# Fitting two helices to a polar face of Omp19

A flat, largely polar protein surface is a difficult thing to recognize. Its hydroxyl groups and charges are already well served by water, and a binder must compensate for the water it displaces. The site on the outer membrane lipoprotein Omp19 of Sinorhizobium poses this problem: strands and loops present an exposed phenylalanine among threonines, arginines and acidic residues.

Target sequence: MPSVSAGQLPDPTTSTSQFPSAPTGTPAGAPAGTQVAAATNALDVTKESMVGNWRVSSAGSSCDMFLTLTNLGSGSRGGTRGCAGELTAMGSWEVAGKQVVLKDRSGNPIARLYKTADSRFDGSTNGGQPVSLSR

Starting design, a 93-residue minibinder: SNYDELARAVGGAKTPEELRALFDKNPEVRAELADIIVMMEFLARAASSSSSSSSSSSSSSEAAAMRRLRRELRADIRALKKRIKAKLERLRS

All structures and outcomes here are computed predictions, and none comes from an experiment. The binder meets the site with helices 3 and 4. Mutations always refer to the binder, and each mutant is made from, and compared with, the working design, the best one so far.

## Helix 3 along the target's strands

The mutant D35->S scores far below the starting design. On helix 3, D35 packs against the target's T68 and L69 and hydrogen-bonds to the backbone of L69 and T70, as well as to the T70 side chain. Serine keeps the T68 contact and the L69 backbone bond but loses T70, probably because it is too short to span this loop.

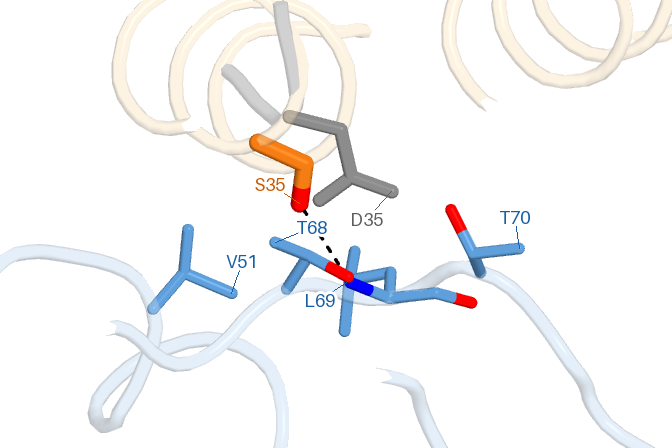
D35->S beside the target's T68, L69 and T70, with the old side chain gray, the new one orange and target residues blue. In every panel, a dashed line is a polar contact in that particular model; the text follows the consensus of the predictions, so the two can differ.

Combining D35->N, E41->K and F42->A also gives a score far below the starting design. No reliable binding arrangement is predicted, so there are no new contacts to read. The mutant alters the aspartate, replaces a hydrogen-bond partner of the target's N53 and removes a ring lying on the target's F66 and R81. Any of these could contribute.

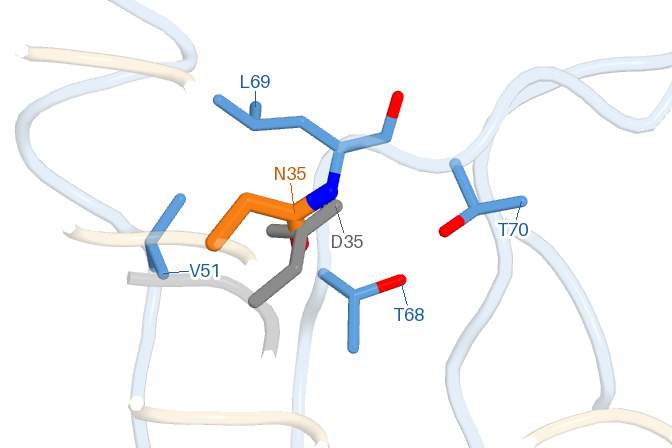
D35->N with the target's V51, T68, L69 and T70.

With V38->T, the binder scores above the starting design, and this mutant becomes the working design. Threonine has nearly the shape of valine and still rests on the target's G52, F66 and T68, while its backbone gains a hydrogen bond to the target's N53. A small branched residue with some polarity appears to suit this spot, perhaps by letting helix 3 settle slightly differently.

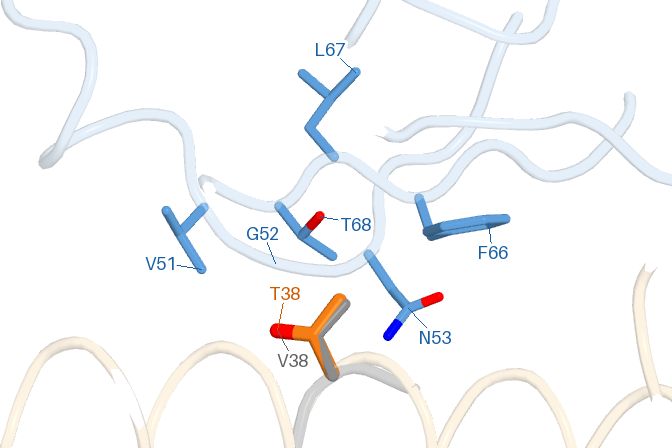
V38->T among the target's G52, N53, F66 and T68.

## The charged rim and the threonine edge

The mutant carrying R45->F, A46->S and E72->K scores below the working design. On helix 3, R45 forms a salt bridge with the target's D64, although it also lies near the like charge of R81. Phenylalanine trades that bridge for packing on R81, which serine at 46 only grazes. On helix 4, lysine replaces a glutamate that pairs with the target's R77 and R105, a plausible cost beside two positive charges.

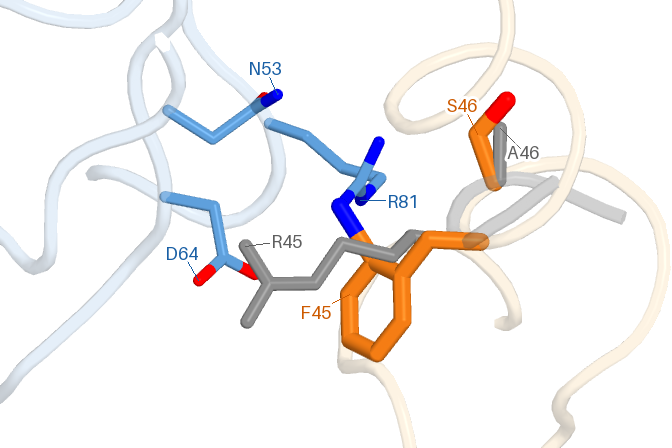
R45->F and A46->S near the target's N53, D64 and R81.

D35->N, M66->F and L73->K together score below the working design. Asparagine retains most of the aspartate's contacts but loses the bond to the target's T70 backbone. Phenylalanine at 66 lies on the target's R81, as methionine does. Lysine at 73 gives up leucine's packing on the target's F66 and R77, so both polar and nonpolar losses may matter.

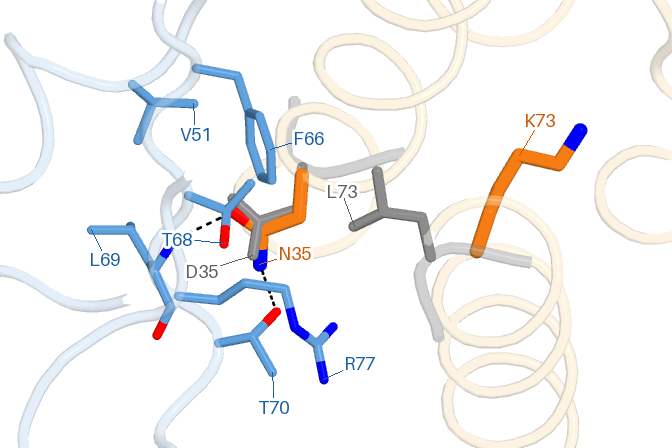
D35->N and L73->K with the target's F66, T68, L69, T70 and R77.

A mutant with A34->V, M39->Y and R68->W scores below the working design. On helix 3, valine packs on the target's V51, and tyrosine reaches the target's F66 and R77 while hydrogen-bonding to T68 and T70. On helix 4, however, tryptophan hardly meets the target's R105, against which the binder's R68 packs, and the binder's E72 loses its bridge to R105. The gains apparently fail to offset the losses.

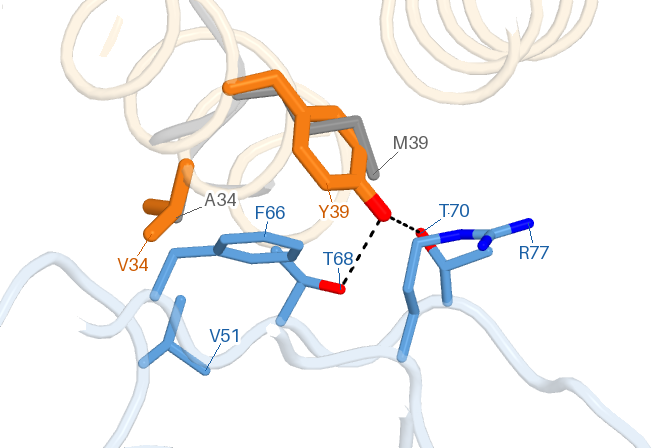
M39->Y and A34->V beside the target's V51, F66, T68, T70 and R77.

The combination of R45->S, R68->E and D76->E scores below the working design. Serine exchanges the bridge to the target's D64 for a hydrogen bond to R81. Glutamate at 68 might be expected to pair with the target's R105 but finds no stable partner. At 76 on helix 4, the longer acid loses aspartate's bridge to the target's R77, suggesting that geometry matters as well as charge.

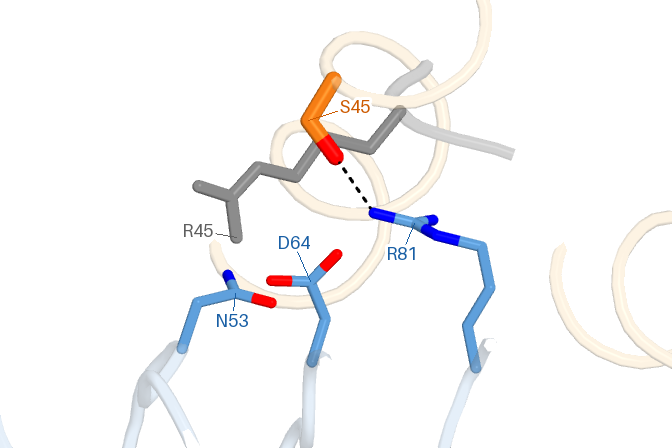
R45->S near the target's N53, D64 and R81.

With A46->D, R68->Y and D76->W, the score again falls below the working design. Aspartate at 46 gains a salt bridge to the target's R81, and tryptophan packs on and hydrogen-bonds to the target's T70. Against this, the bridge from 76 to the target's R77 disappears and tyrosine at 68 makes no lasting contact. Those helix 4 losses may outweigh the additions.

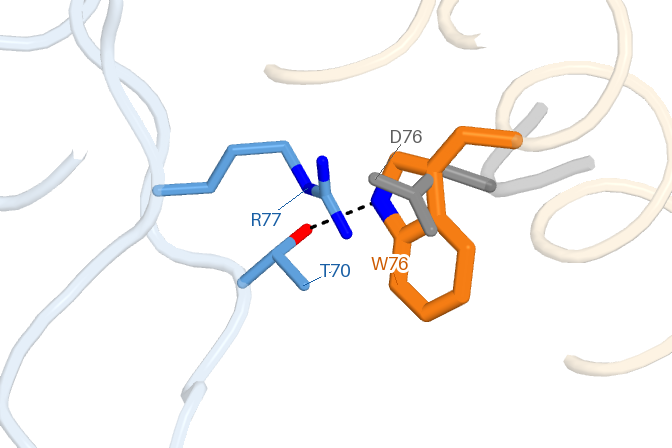
D76->W beside the target's T70 and R77.

## Around the target's F66 and its neighbouring arginines

The mutant F42->W, R45->K, A46->L scores about level with the working design and is not kept. Tryptophan preserves phenylalanine's packing on the target's F66, T80 and R81 and extends to D64 and M65. Lysine loses the D64 bridge, and leucine only brushes R81. A larger ring seems acceptable at 42, though its own effect is not isolated.

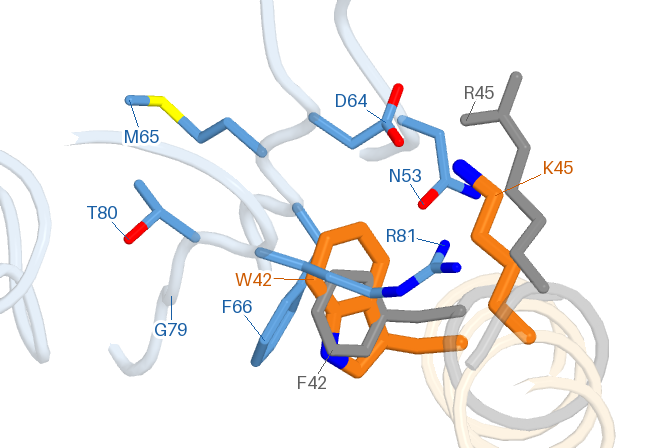
F42->W and R45->K over the target's D64, M65, F66, T80 and R81.

On its own, M39->Y scores much the same as the working design, so methionine stays. Where methionine touches only the target's T68, tyrosine adds packing on F66 and R77 and hydrogen bonds to T68 and T70. The binder's T38 meanwhile loses contact with the target's F66, so the ring may partly displace existing packing. This result points to A34->V or R68->W as the likelier liability in the earlier tyrosine mutant.

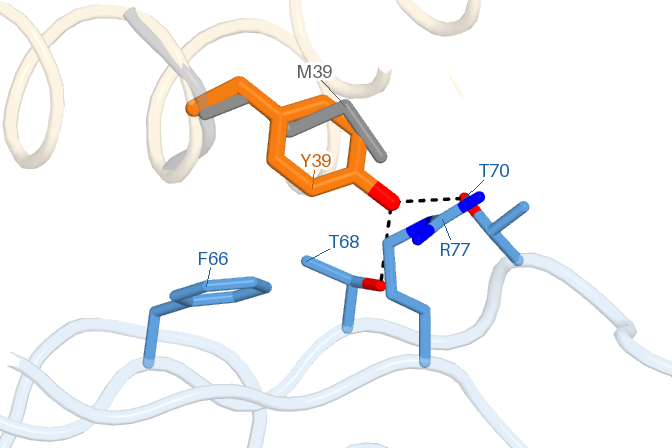
M39->Y with the target's F66, T68, T70 and R77.

A31->M, E72->F and L73->V yield a score below the working design. Methionine on helix 3 reaches the target's E48 and L69, which alanine scarcely does. Phenylalanine at 72 packs on the target's R77 but cannot replace the salt bridges to R77 and R105, and valine keeps the target's F66 while losing R77. The weakened charge pairing is a likely contributor.

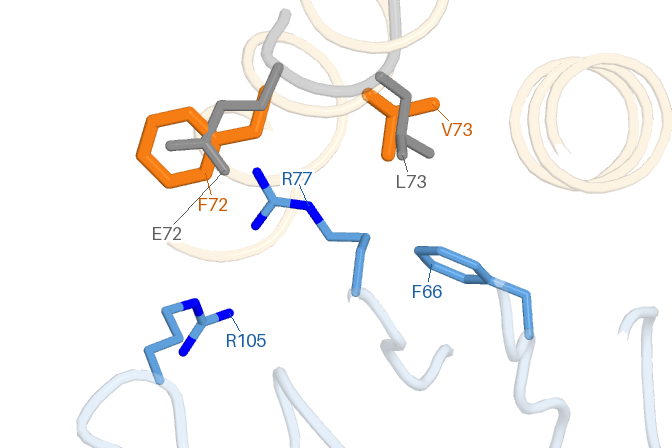
E72->F and L73->V near the target's F66, R77 and R105.

The mutant with R45->E, R68->K and D76->N scores far below the working design. The prediction settles on no dependable pose. Chemically, it puts an acid where arginine pairs with the target's D64 and neutralizes a partner of the target's R77, but neither explanation can be checked against new contacts.

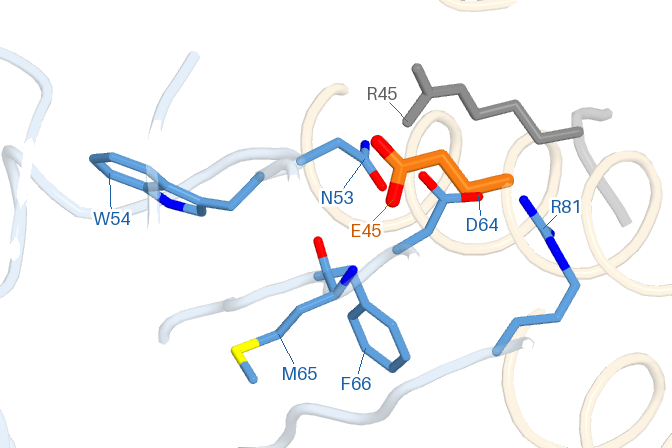
R45->E, laid onto the working design's pose, near the target's N53, D64, F66 and R81.

R68->K alone scores below the working design. Arginine packs against the target's R105 despite their like charges, whereas lysine has no persistent contact. Flat guanidinium groups can stack on one another, which may explain why preserving the charge is not enough.

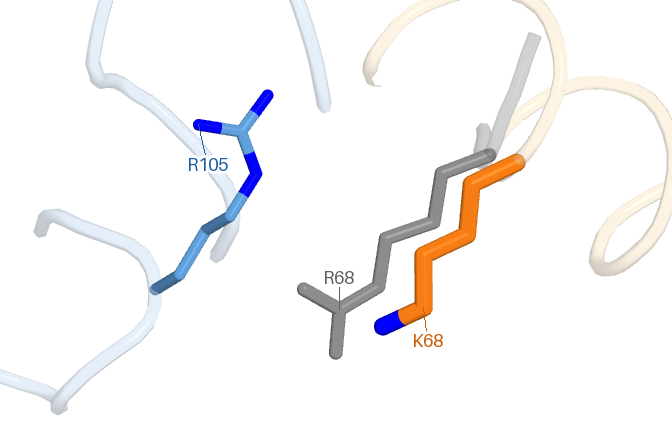
R68->K beside the target's R105.

The single mutation F42->L scores far below the working design. Leucine still touches the target's F66 but loses T80 and R81. The binder's T38 also loses the target's N53 and F66, and R45 loses its bridge to D64. A broad aromatic face at 42 appears to hold this whole stretch of helix 3 in place.

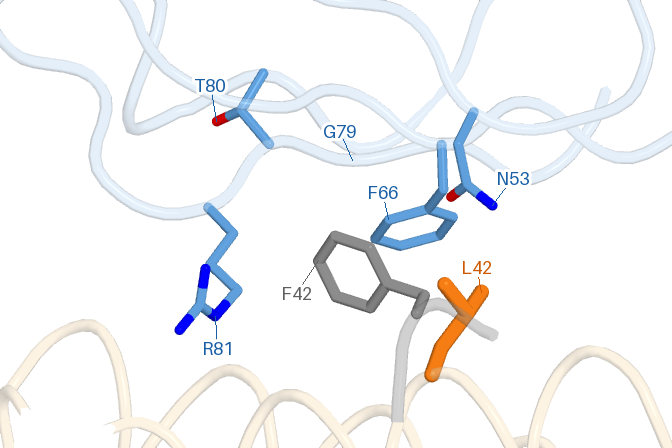
F42->L with the target's N53, F66, T80 and R81.

L73->F likewise scores far below the working design. The ring contacts the same target residues as leucine, F66 and R77, but the binder's T38 loses the target's F66, and F42 shifts from the target's T80 toward N53 and D64. Extra bulk on helix 4 may be disturbing the fit of helix 3.

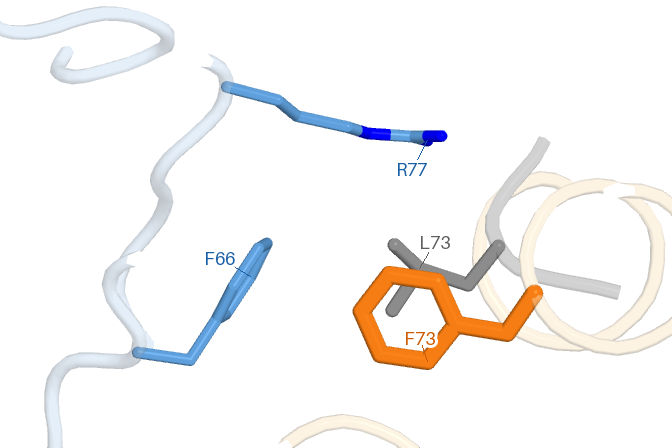
L73->F against the target's F66 and R77.

## The ends of helix 3 and the adjoining surface

Together, L6->V, A31->L and R45->L score above the working design, and all three are carried forward. Position 6, on helix 1, makes no sustained target contact with either residue. Leucine at 31 adds packing on the target's E48 and L69. Leucine at 45 packs on the target's D64, giving up the salt bridge but also removing a positive charge near R81. Either leucine could be responsible, and an indirect effect of valine cannot be excluded.

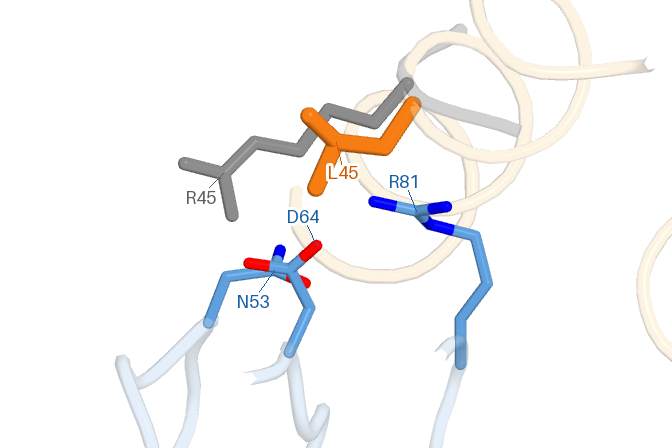
R45->L near the target's N53, D64 and R81.

The mutant A46->L, S50->L, L73->N scores far below this new working design. Leucine at 46 makes only a glancing contact, and loop position 50 stays clear of the target. Asparagine at 73 loses the target's F66, while the binder's D35 loses its bonds to T70 and T38 its bond to N53. Removing a nonpolar support may let the whole binder slip.

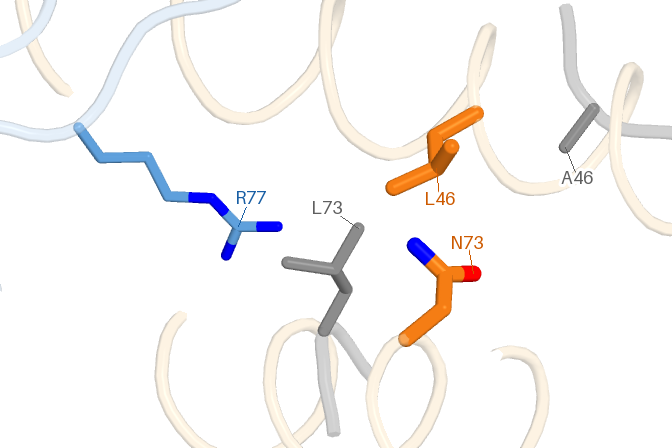
L73->N and A46->L near the target's R77, with the old binder laid onto the new pose.

## What this surface asks of a binder

The best design carries L6->V, A31->L, V38->T and R45->L. It scores above the start, and its interface is predicted with confidence.

Final sequence: SNYDEVARAVGGAKTPEELRALFDKNPEVRLELADIITMMEFLALAASSSSSSSSSSSSSSEAAAMRRLRRELRADIRALKKRIKAKLERLRS

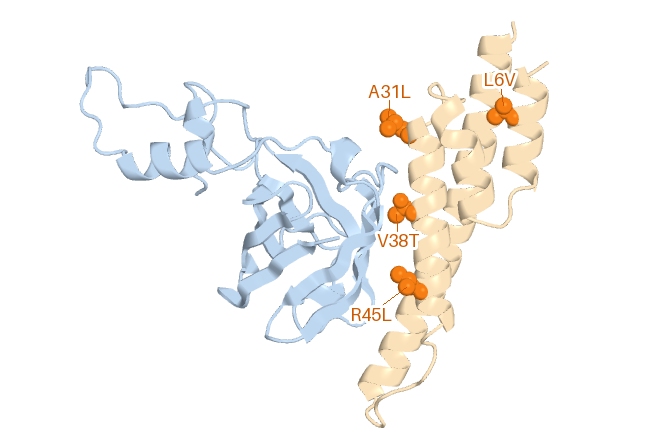
The final complex, with the target pale blue, the binder pale orange and side chains that differ from the start as orange spheres.

On helix 3, the predictions favor aspartate at 35 for the target's L69–T70 loop, threonine at 38 beside the target's G52 and N53, and an aromatic ring at 42 across the target's F66, T80 and R81. Leucines at 31 and 45 suit the margins, though they are supported only as part of a combination.

On helix 4, they favor leucine at 73 against the target's F66 and arginine at 68 near the target's R105. Glutamate at 72 and aspartate at 76 seem worth keeping opposite the target's arginines, with less certainty because neither is mutated alone.

The clearest changes to avoid are serine at 35, a smaller nonaromatic residue at 42, phenylalanine at 73 and lysine at 68. Polar residues at 73 are also suspect. In these predictions, a new contact offers little when it unsettles the packing around the target's F66 or the charge pairs beside it.